# Refining a helical minibinder against a protein kinase

The starting design was a 63-residue minibinder, two helices joined by a short loop, set against a serine/threonine protein kinase from a protostome animal.

Target sequence: MNNYEKLSVVGRGAHGICYLCRRADGEKVIVKQIPVDGMSAQEKQATLGEVKLLQMLGHPNIIGYYENFIEDSALCIVMQYAQGGTLCDMLEQRSGCLMDEERILYYFTQIVLSLHHLHSKQILHRDLKTQNILLNRARTICKLSGLLEGVL

Starting binder: SDEEAKELRKELLEEIKRFFKEILKKVEKEGASEEELRKLRKTFKRAIRLFIKYFFPEEEEAS

Both helices lay against a largely hydrophobic target surface that included F108, I111, V112 and L115. The binder's first helix also ran along the target loop from L124 to T130, while its second reached E101. Throughout, residues numbered up to 63 are the binder's, and those from 87 upward are the target's.

All structures and effects on binding described here were estimated by a structure prediction model, and none was measured. Each step changed the incumbent, the best design up to that point.

## Step 1: F44Y + F51Y

F44 grazed target I104, and F51 rested against F108 and V112. With both changed to tyrosine, predicted affinity fell. Y44 met F108 and Y51 hydrogen-bonded to H116, but E15 lost its bonds to the target backbone, which may have outweighed those gains.

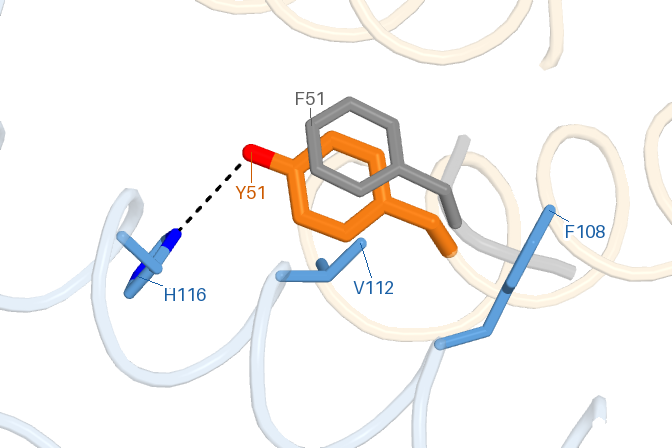
F51Y near target F108, V112 and H116, with the old side chain gray, the new one orange and target residues blue, as in all close-ups. Here and below, any dashes link polar atoms that lie close in one sampled model; a bond that most other predictions lack is treated as absent in the text.

## Step 2: L12K + E30K

L12 touched target L115 and H119, while E30 lay against S95 and the like-charged E92. The two lysines were predicted to destabilize the complex severely. No reliable binding arrangement emerged, so contacts could not explain the result, although a lysine near E92 looked sensible by charge alone.

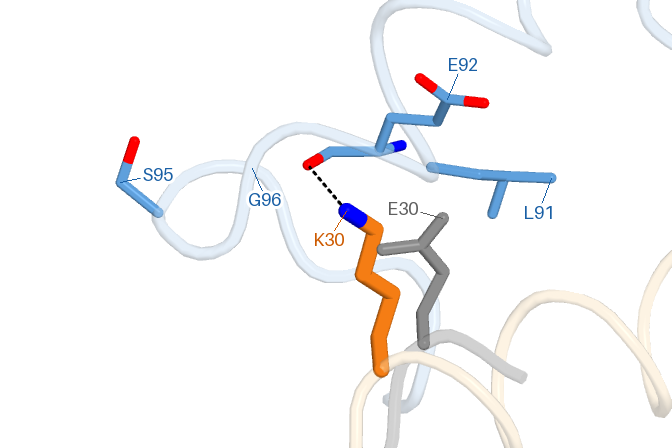
E30K beside target L91, E92, S95 and G96.

## Step 3: E11M + L12Y + A32S + T43W

E11 touched target L124, L12 met L115 and H119, and A32 met G96. T43 hydrogen-bonded to E101 and nestled against I104 and L105. Predicted affinity dropped sharply, and the model could not place the binder with confidence. Tryptophan may have crowded the threonine's site, though any of the changes could have contributed.

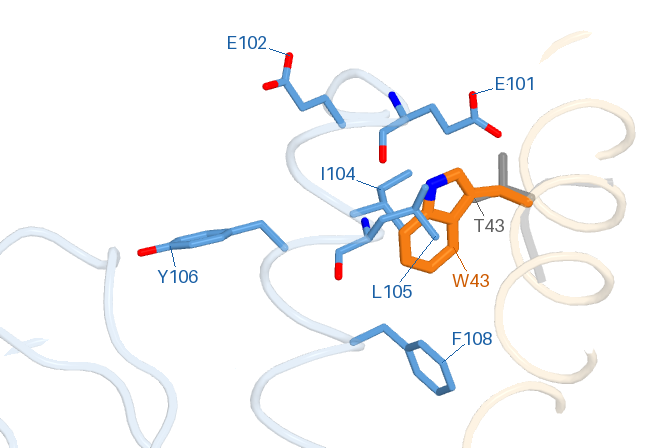
T43W, overlaid on the earlier design's pose, with target E101, E102, I104, L105, Y106 and F108.

## Step 4: K26I + L50I

K26 lay along target C88 and L91 and formed a salt bridge with E92, whereas L50 had no lasting contact. The variant was expected to be a stronger binder and became the incumbent. I26 settled against L91 and T130, and I50 brushed L105. Hydrophobic packing at position 26 plausibly repaid the lost salt bridge, since exposed ion pairs often contribute little.

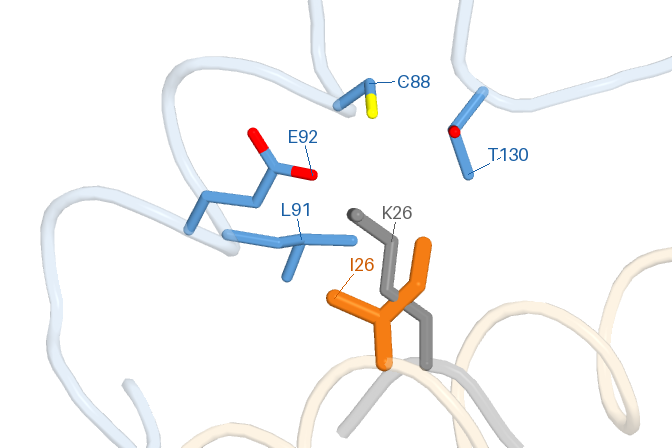
K26I among target C88, L91, E92 and T130.

## Step 5: I16A + A32G

I16 leaned on target F108 and L115, and A32 only skimmed G96. Trimming both gave a much lower predicted affinity. There was no dependable pose to inspect, but alanine may have left a gap over the hydrophobic surface, and glycine may have loosened the loop.

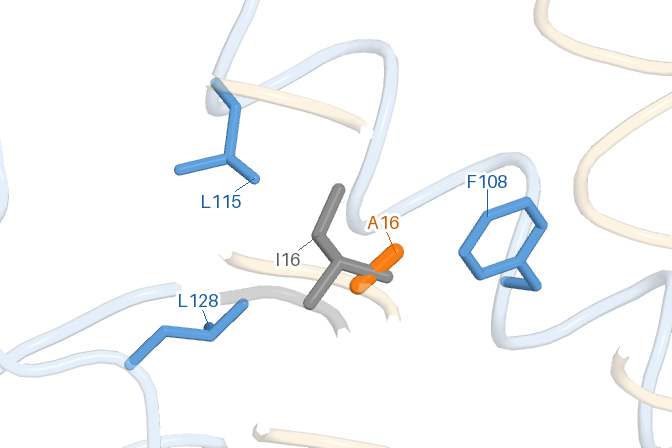
I16A facing target F108, L115 and L128.

## Step 6: F20W + A32T

F20 sat against target F108, with A32 still just reaching G96. This pair underperformed badly in silico. W20 touched I104 as well as F108, while T32 made no consistent contact. The contacts left the large loss unexplained, though the bulkier ring may have fitted poorly between the partners.

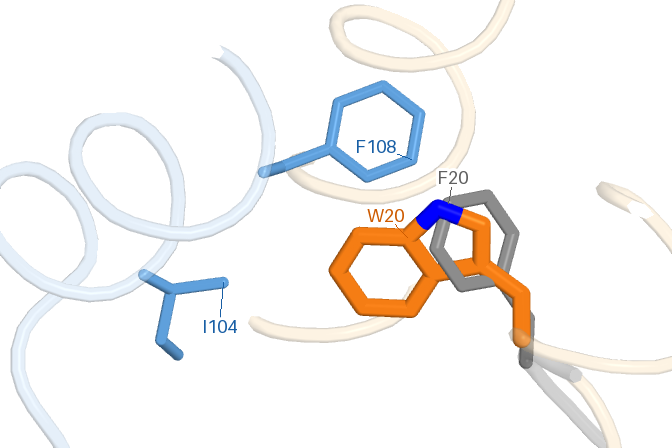
F20W next to target I104 and F108.

## Step 7: E30Q + E36Q + A47G

E30 touched target E92 and S95 and shared a backbone hydrogen bond with G96. E36 rested on L98, and A47 on F108. Predicted affinity rose, and all three changes were carried forward. The glutamines kept the glutamates' contacts, G47 made only glancing ones, and R46 gained L105. Removing negative charge near the acidic E92 and E101 may have eased repulsion.

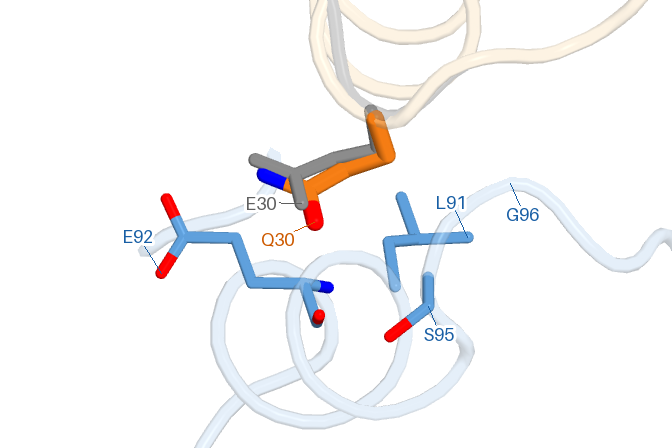
E30Q alongside target L91, E92, S95 and G96.

## Step 8: E15M + Y54V

E15 touched target R126 and L128 and hydrogen-bonded to the backbone of D127 and L128. Y54 lay on V112 and L113. The changes were predicted to stabilize the complex, and both joined the incumbent. M15 gave up the hydrogen bonds but added L115, while V54 met V112 and H116. Methionine probably suited this leucine-lined spot because it could be buried without the cost of stripping water from a charge.

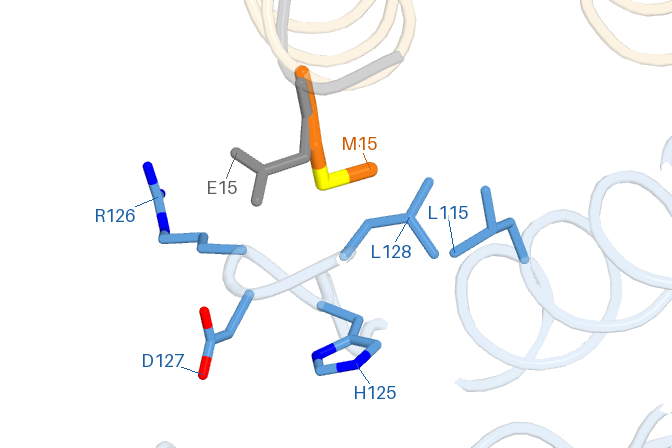
E15M with target L115, H125, R126, D127 and L128.

## Step 9: E11D + F19M + R46P + F55N

E11 and R46 formed salt bridges with target R126 and E101, respectively. F19 sat among L87, I111, L128, K129, T130 and I133, and F55 covered V112, L115, H116 and H119. The variant was expected to be a far weaker binder, and its placement was uncertain. Losing two well-packed rings and putting proline into a helix were all plausible causes.

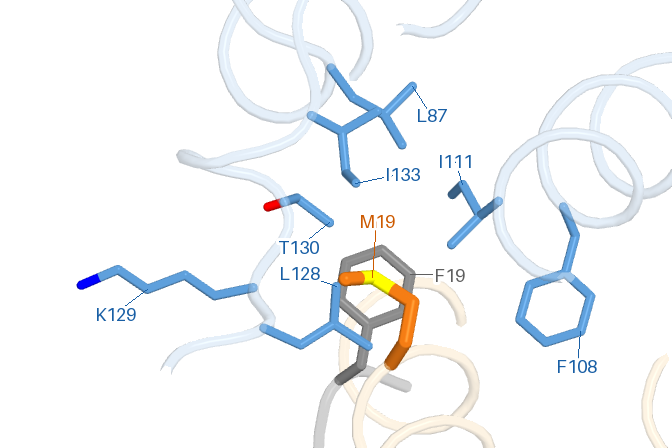
F19M amid target L87, F108, I111, L128, K129, T130 and I133.

## Step 10: E22Q + G31Y

E22 touched target K129 and hydrogen-bonded to both the side chain and backbone of T130, while G31 brushed G96. Predicted affinity was lower after these changes. Q22 kept those bonds and added one to Q131, but Y31 found no regular partner. Q30 lost its backbone bond to G96 while gaining others, suggesting that replacing glycine had shifted the loop.

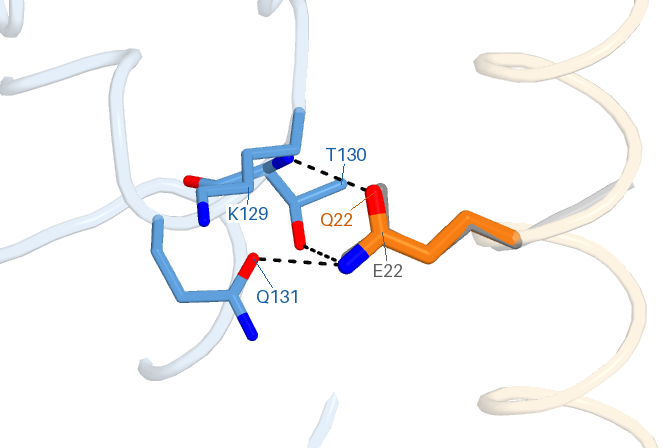
E22Q by target K129, T130 and Q131.

## Step 11: F20M + F55L

F20 contacted target F108, and F55 spanned V112, L115, H116 and H119. The variant underperformed the incumbent in silico. M20 still reached F108, but L55 retained only H116, so thinner coverage at position 55 was the likelier cause.

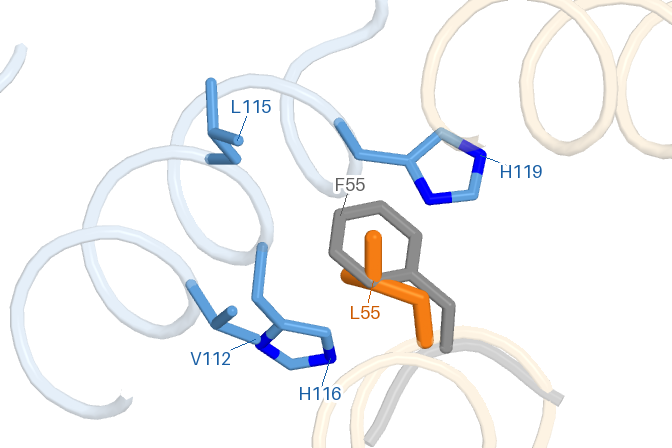
F55L opposite target V112, L115, H116 and H119.

## Step 12: T43Y + V54H

T43 hydrogen-bonded to target E101 and touched I104 and L105, while V54 met V112 and H116. Predicted affinity fell steeply. Y43 lost the hydrogen bond and I104, and H54 had no persistent contact. Both sites seemed to suit their compact, branched residues better than these rings.

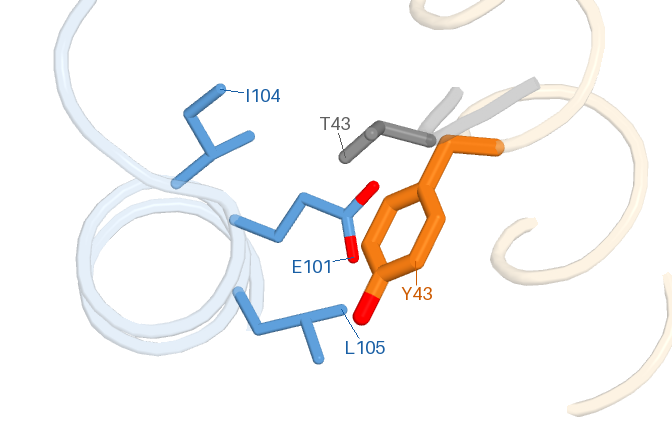
T43Y near target E101, I104 and L105.

## Step 13: F20Y + R46E + V54A

F20 rested on target F108, R46 paired with E101 and touched L105, and V54 lay against V112 and H116. Together the changes were predicted to destabilize the complex greatly. Y20 and A54 lost their hold on the target, and E46 scarcely reached E101. Turning a salt bridge into a like-charge pair probably compounded the lost packing.

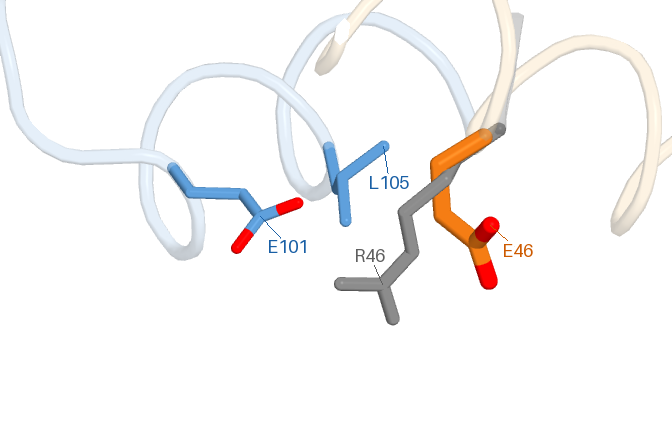
R46E facing target E101 and L105.

## Step 14: Q30T + G31N + T43L + G47Y

Q30 touched target E92, S95 and G96, and T43 held its hydrogen bond to E101. G31 grazed G96, as G47 did L105 and F108. This combination was expected to be a weaker binder. T30 and Y47 added hydrogen bonds to the target backbone, but L43 could not bond to E101, and F19, V27 and R46 each lost a contact. The added bulk may have nudged the helices out of place.

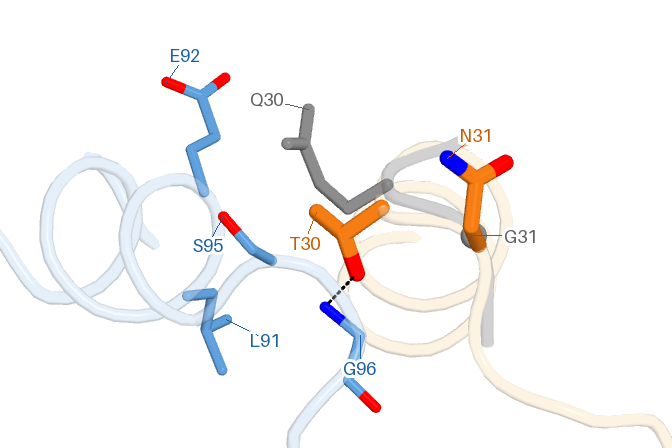
Q30T + G31N beside target L91, E92, S95 and G96.

## Step 15: E11D + L12R

E11 formed a salt bridge with target R126, and L12 touched L124. Predicted affinity was essentially unchanged, and the incumbent stayed. D11 lost the bridge, while R12 kept L124 and hydrogen-bonded to the H125 backbone. Either the effects cancelled or neither mattered much. Positive charge at position 12 was therefore unlikely to explain step 2 by itself.

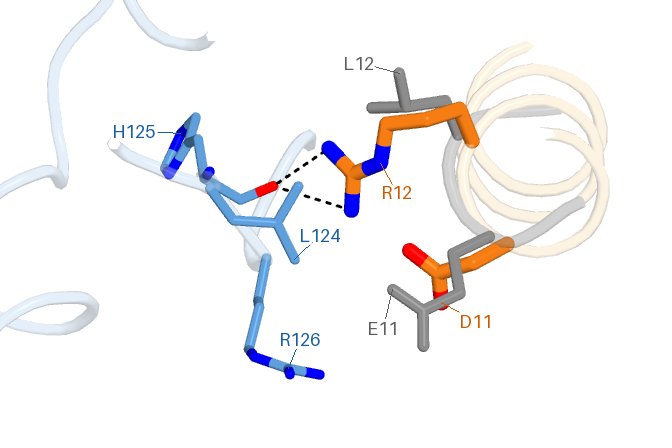
L12R + E11D along target L124, H125 and R126.

## Step 16: E11Y + F19T + F20R

E11 paired with target R126, F19 filled the pocket around I111 and L128, and F20 met F108. Predicted affinity was far lower, with no trustworthy model of the complex. A small polar residue and a charged one presumably made poor substitutes for the rings in the hydrophobic center.

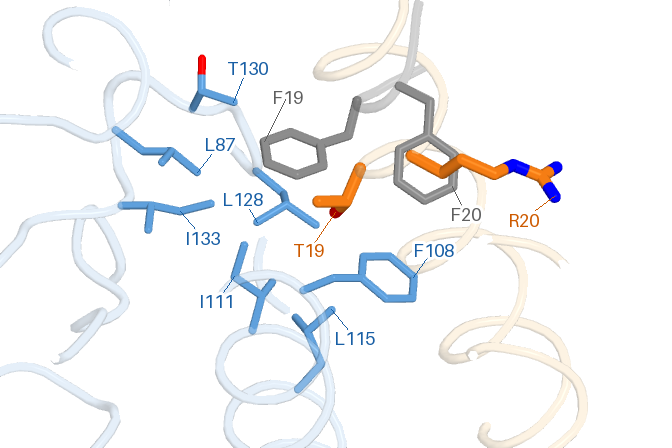
F19T + F20R with target L87, F108, I111, L115, L128, T130 and I133.

## Step 17: F20Y + Q36Y

F20 touched target F108, while Q36 lay on L98 and hydrogen-bonded to the G96 backbone. The two tyrosines were predicted to destabilize the complex. Y36 traded those contacts for a bond to the M99 backbone. Y20 again failed to engage F108, hinting that a hydroxyl was unwelcome in this nonpolar site.

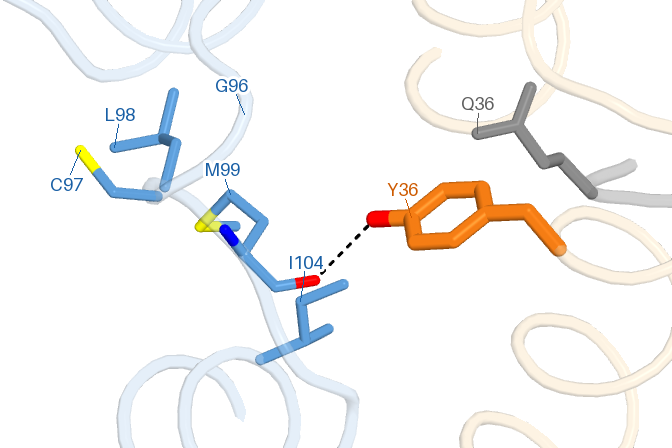
Q36Y near target G96, C97, L98, M99 and I104.

## Step 18: L8I + F19Y + E22F + I23V

L8 touched target H119 and L124, F19 occupied its pocket, E22 hydrogen-bonded to T130, and I23 met L91 and T130. The variant underperformed by a wide margin in silico and yielded no credible pose. Burying a hydroxyl at position 19 and removing the hydrogen bonds at 22 could each have been costly.

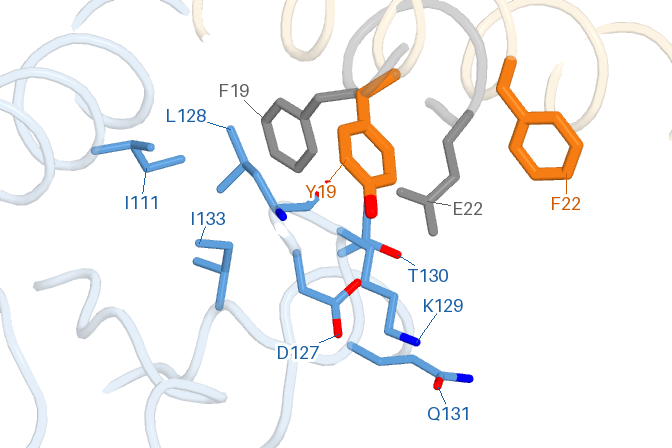
F19Y + E22F, overlaid on the earlier design's pose, with target I111, D127, L128, K129, T130, Q131 and I133.

## Step 19: E4K + I16V + F20M + R46K

E4 had no regular target contact, I16 and F20 both met F108, and R46 touched L105 and paired with E101. The variant outperformed the incumbent in silico and replaced it. V16, M20 and K46 preserved those contacts, K4 stayed clear of the target, and R9 and L12 gained H119. Slimmer side chains may have let the first helix settle, though no single change could be credited. The presence of M20 here supported suspecting F55L in step 11.

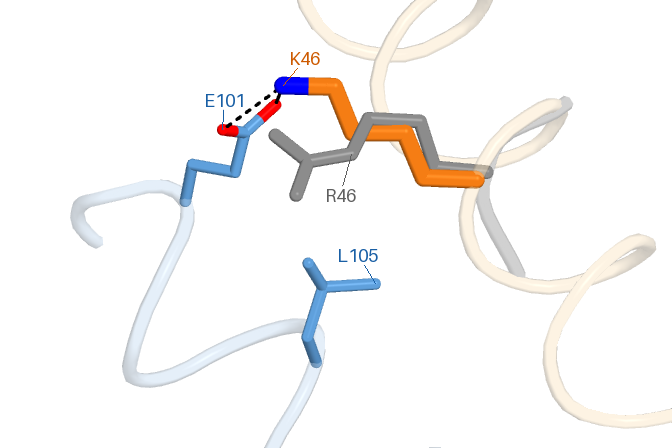
R46K next to target E101 and L105.

## The resulting design

The best design overall came from step 19 and also carried the changes from steps 4, 7 and 8. Its predicted affinity was far higher than that of the starting design, and its interface was modelled with confidence.

Final binder: SDEKAKELRKELLEMVKRFMKEILKIVEKQGASEEQLRKLRKTFKKGIRIFIKVFFPEEEEAS

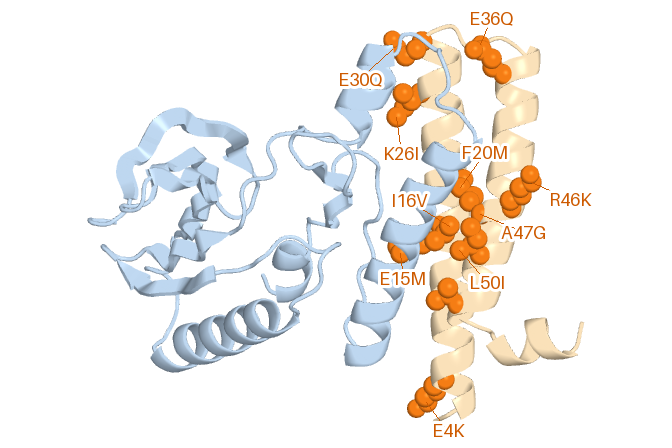
The whole final complex, with the target pale blue, the binder pale orange and side chains that differ from the start as orange spheres.

## What this target wants from a binder

The predictions favored a hydrophobic center, with F19 in the pocket around target I111, L128 and I133, and F55 across V112, L115, H116 and H119. Around these, they favored moderately sized nonpolar side chains: M15 by L115 and L128, V16 and M20 on F108, I23 and I26 by L91 and T130, and F51 and V54 on V112.

At the rim, they favored E22 hydrogen-bonding to target T130, a compact T43 and a positive residue at 46 engaging E101, and neutral glutamines at 30 and 36.

Designs fared worse in silico when they replaced F19 or F55, cut 16 or 54 down to alanine, put tryptophan, tyrosine or arginine at 20, enlarged 43, placed an acid or proline at 46, or altered loop positions 31 and 32. Because changes always came in groups, each of these preferences remains an inference.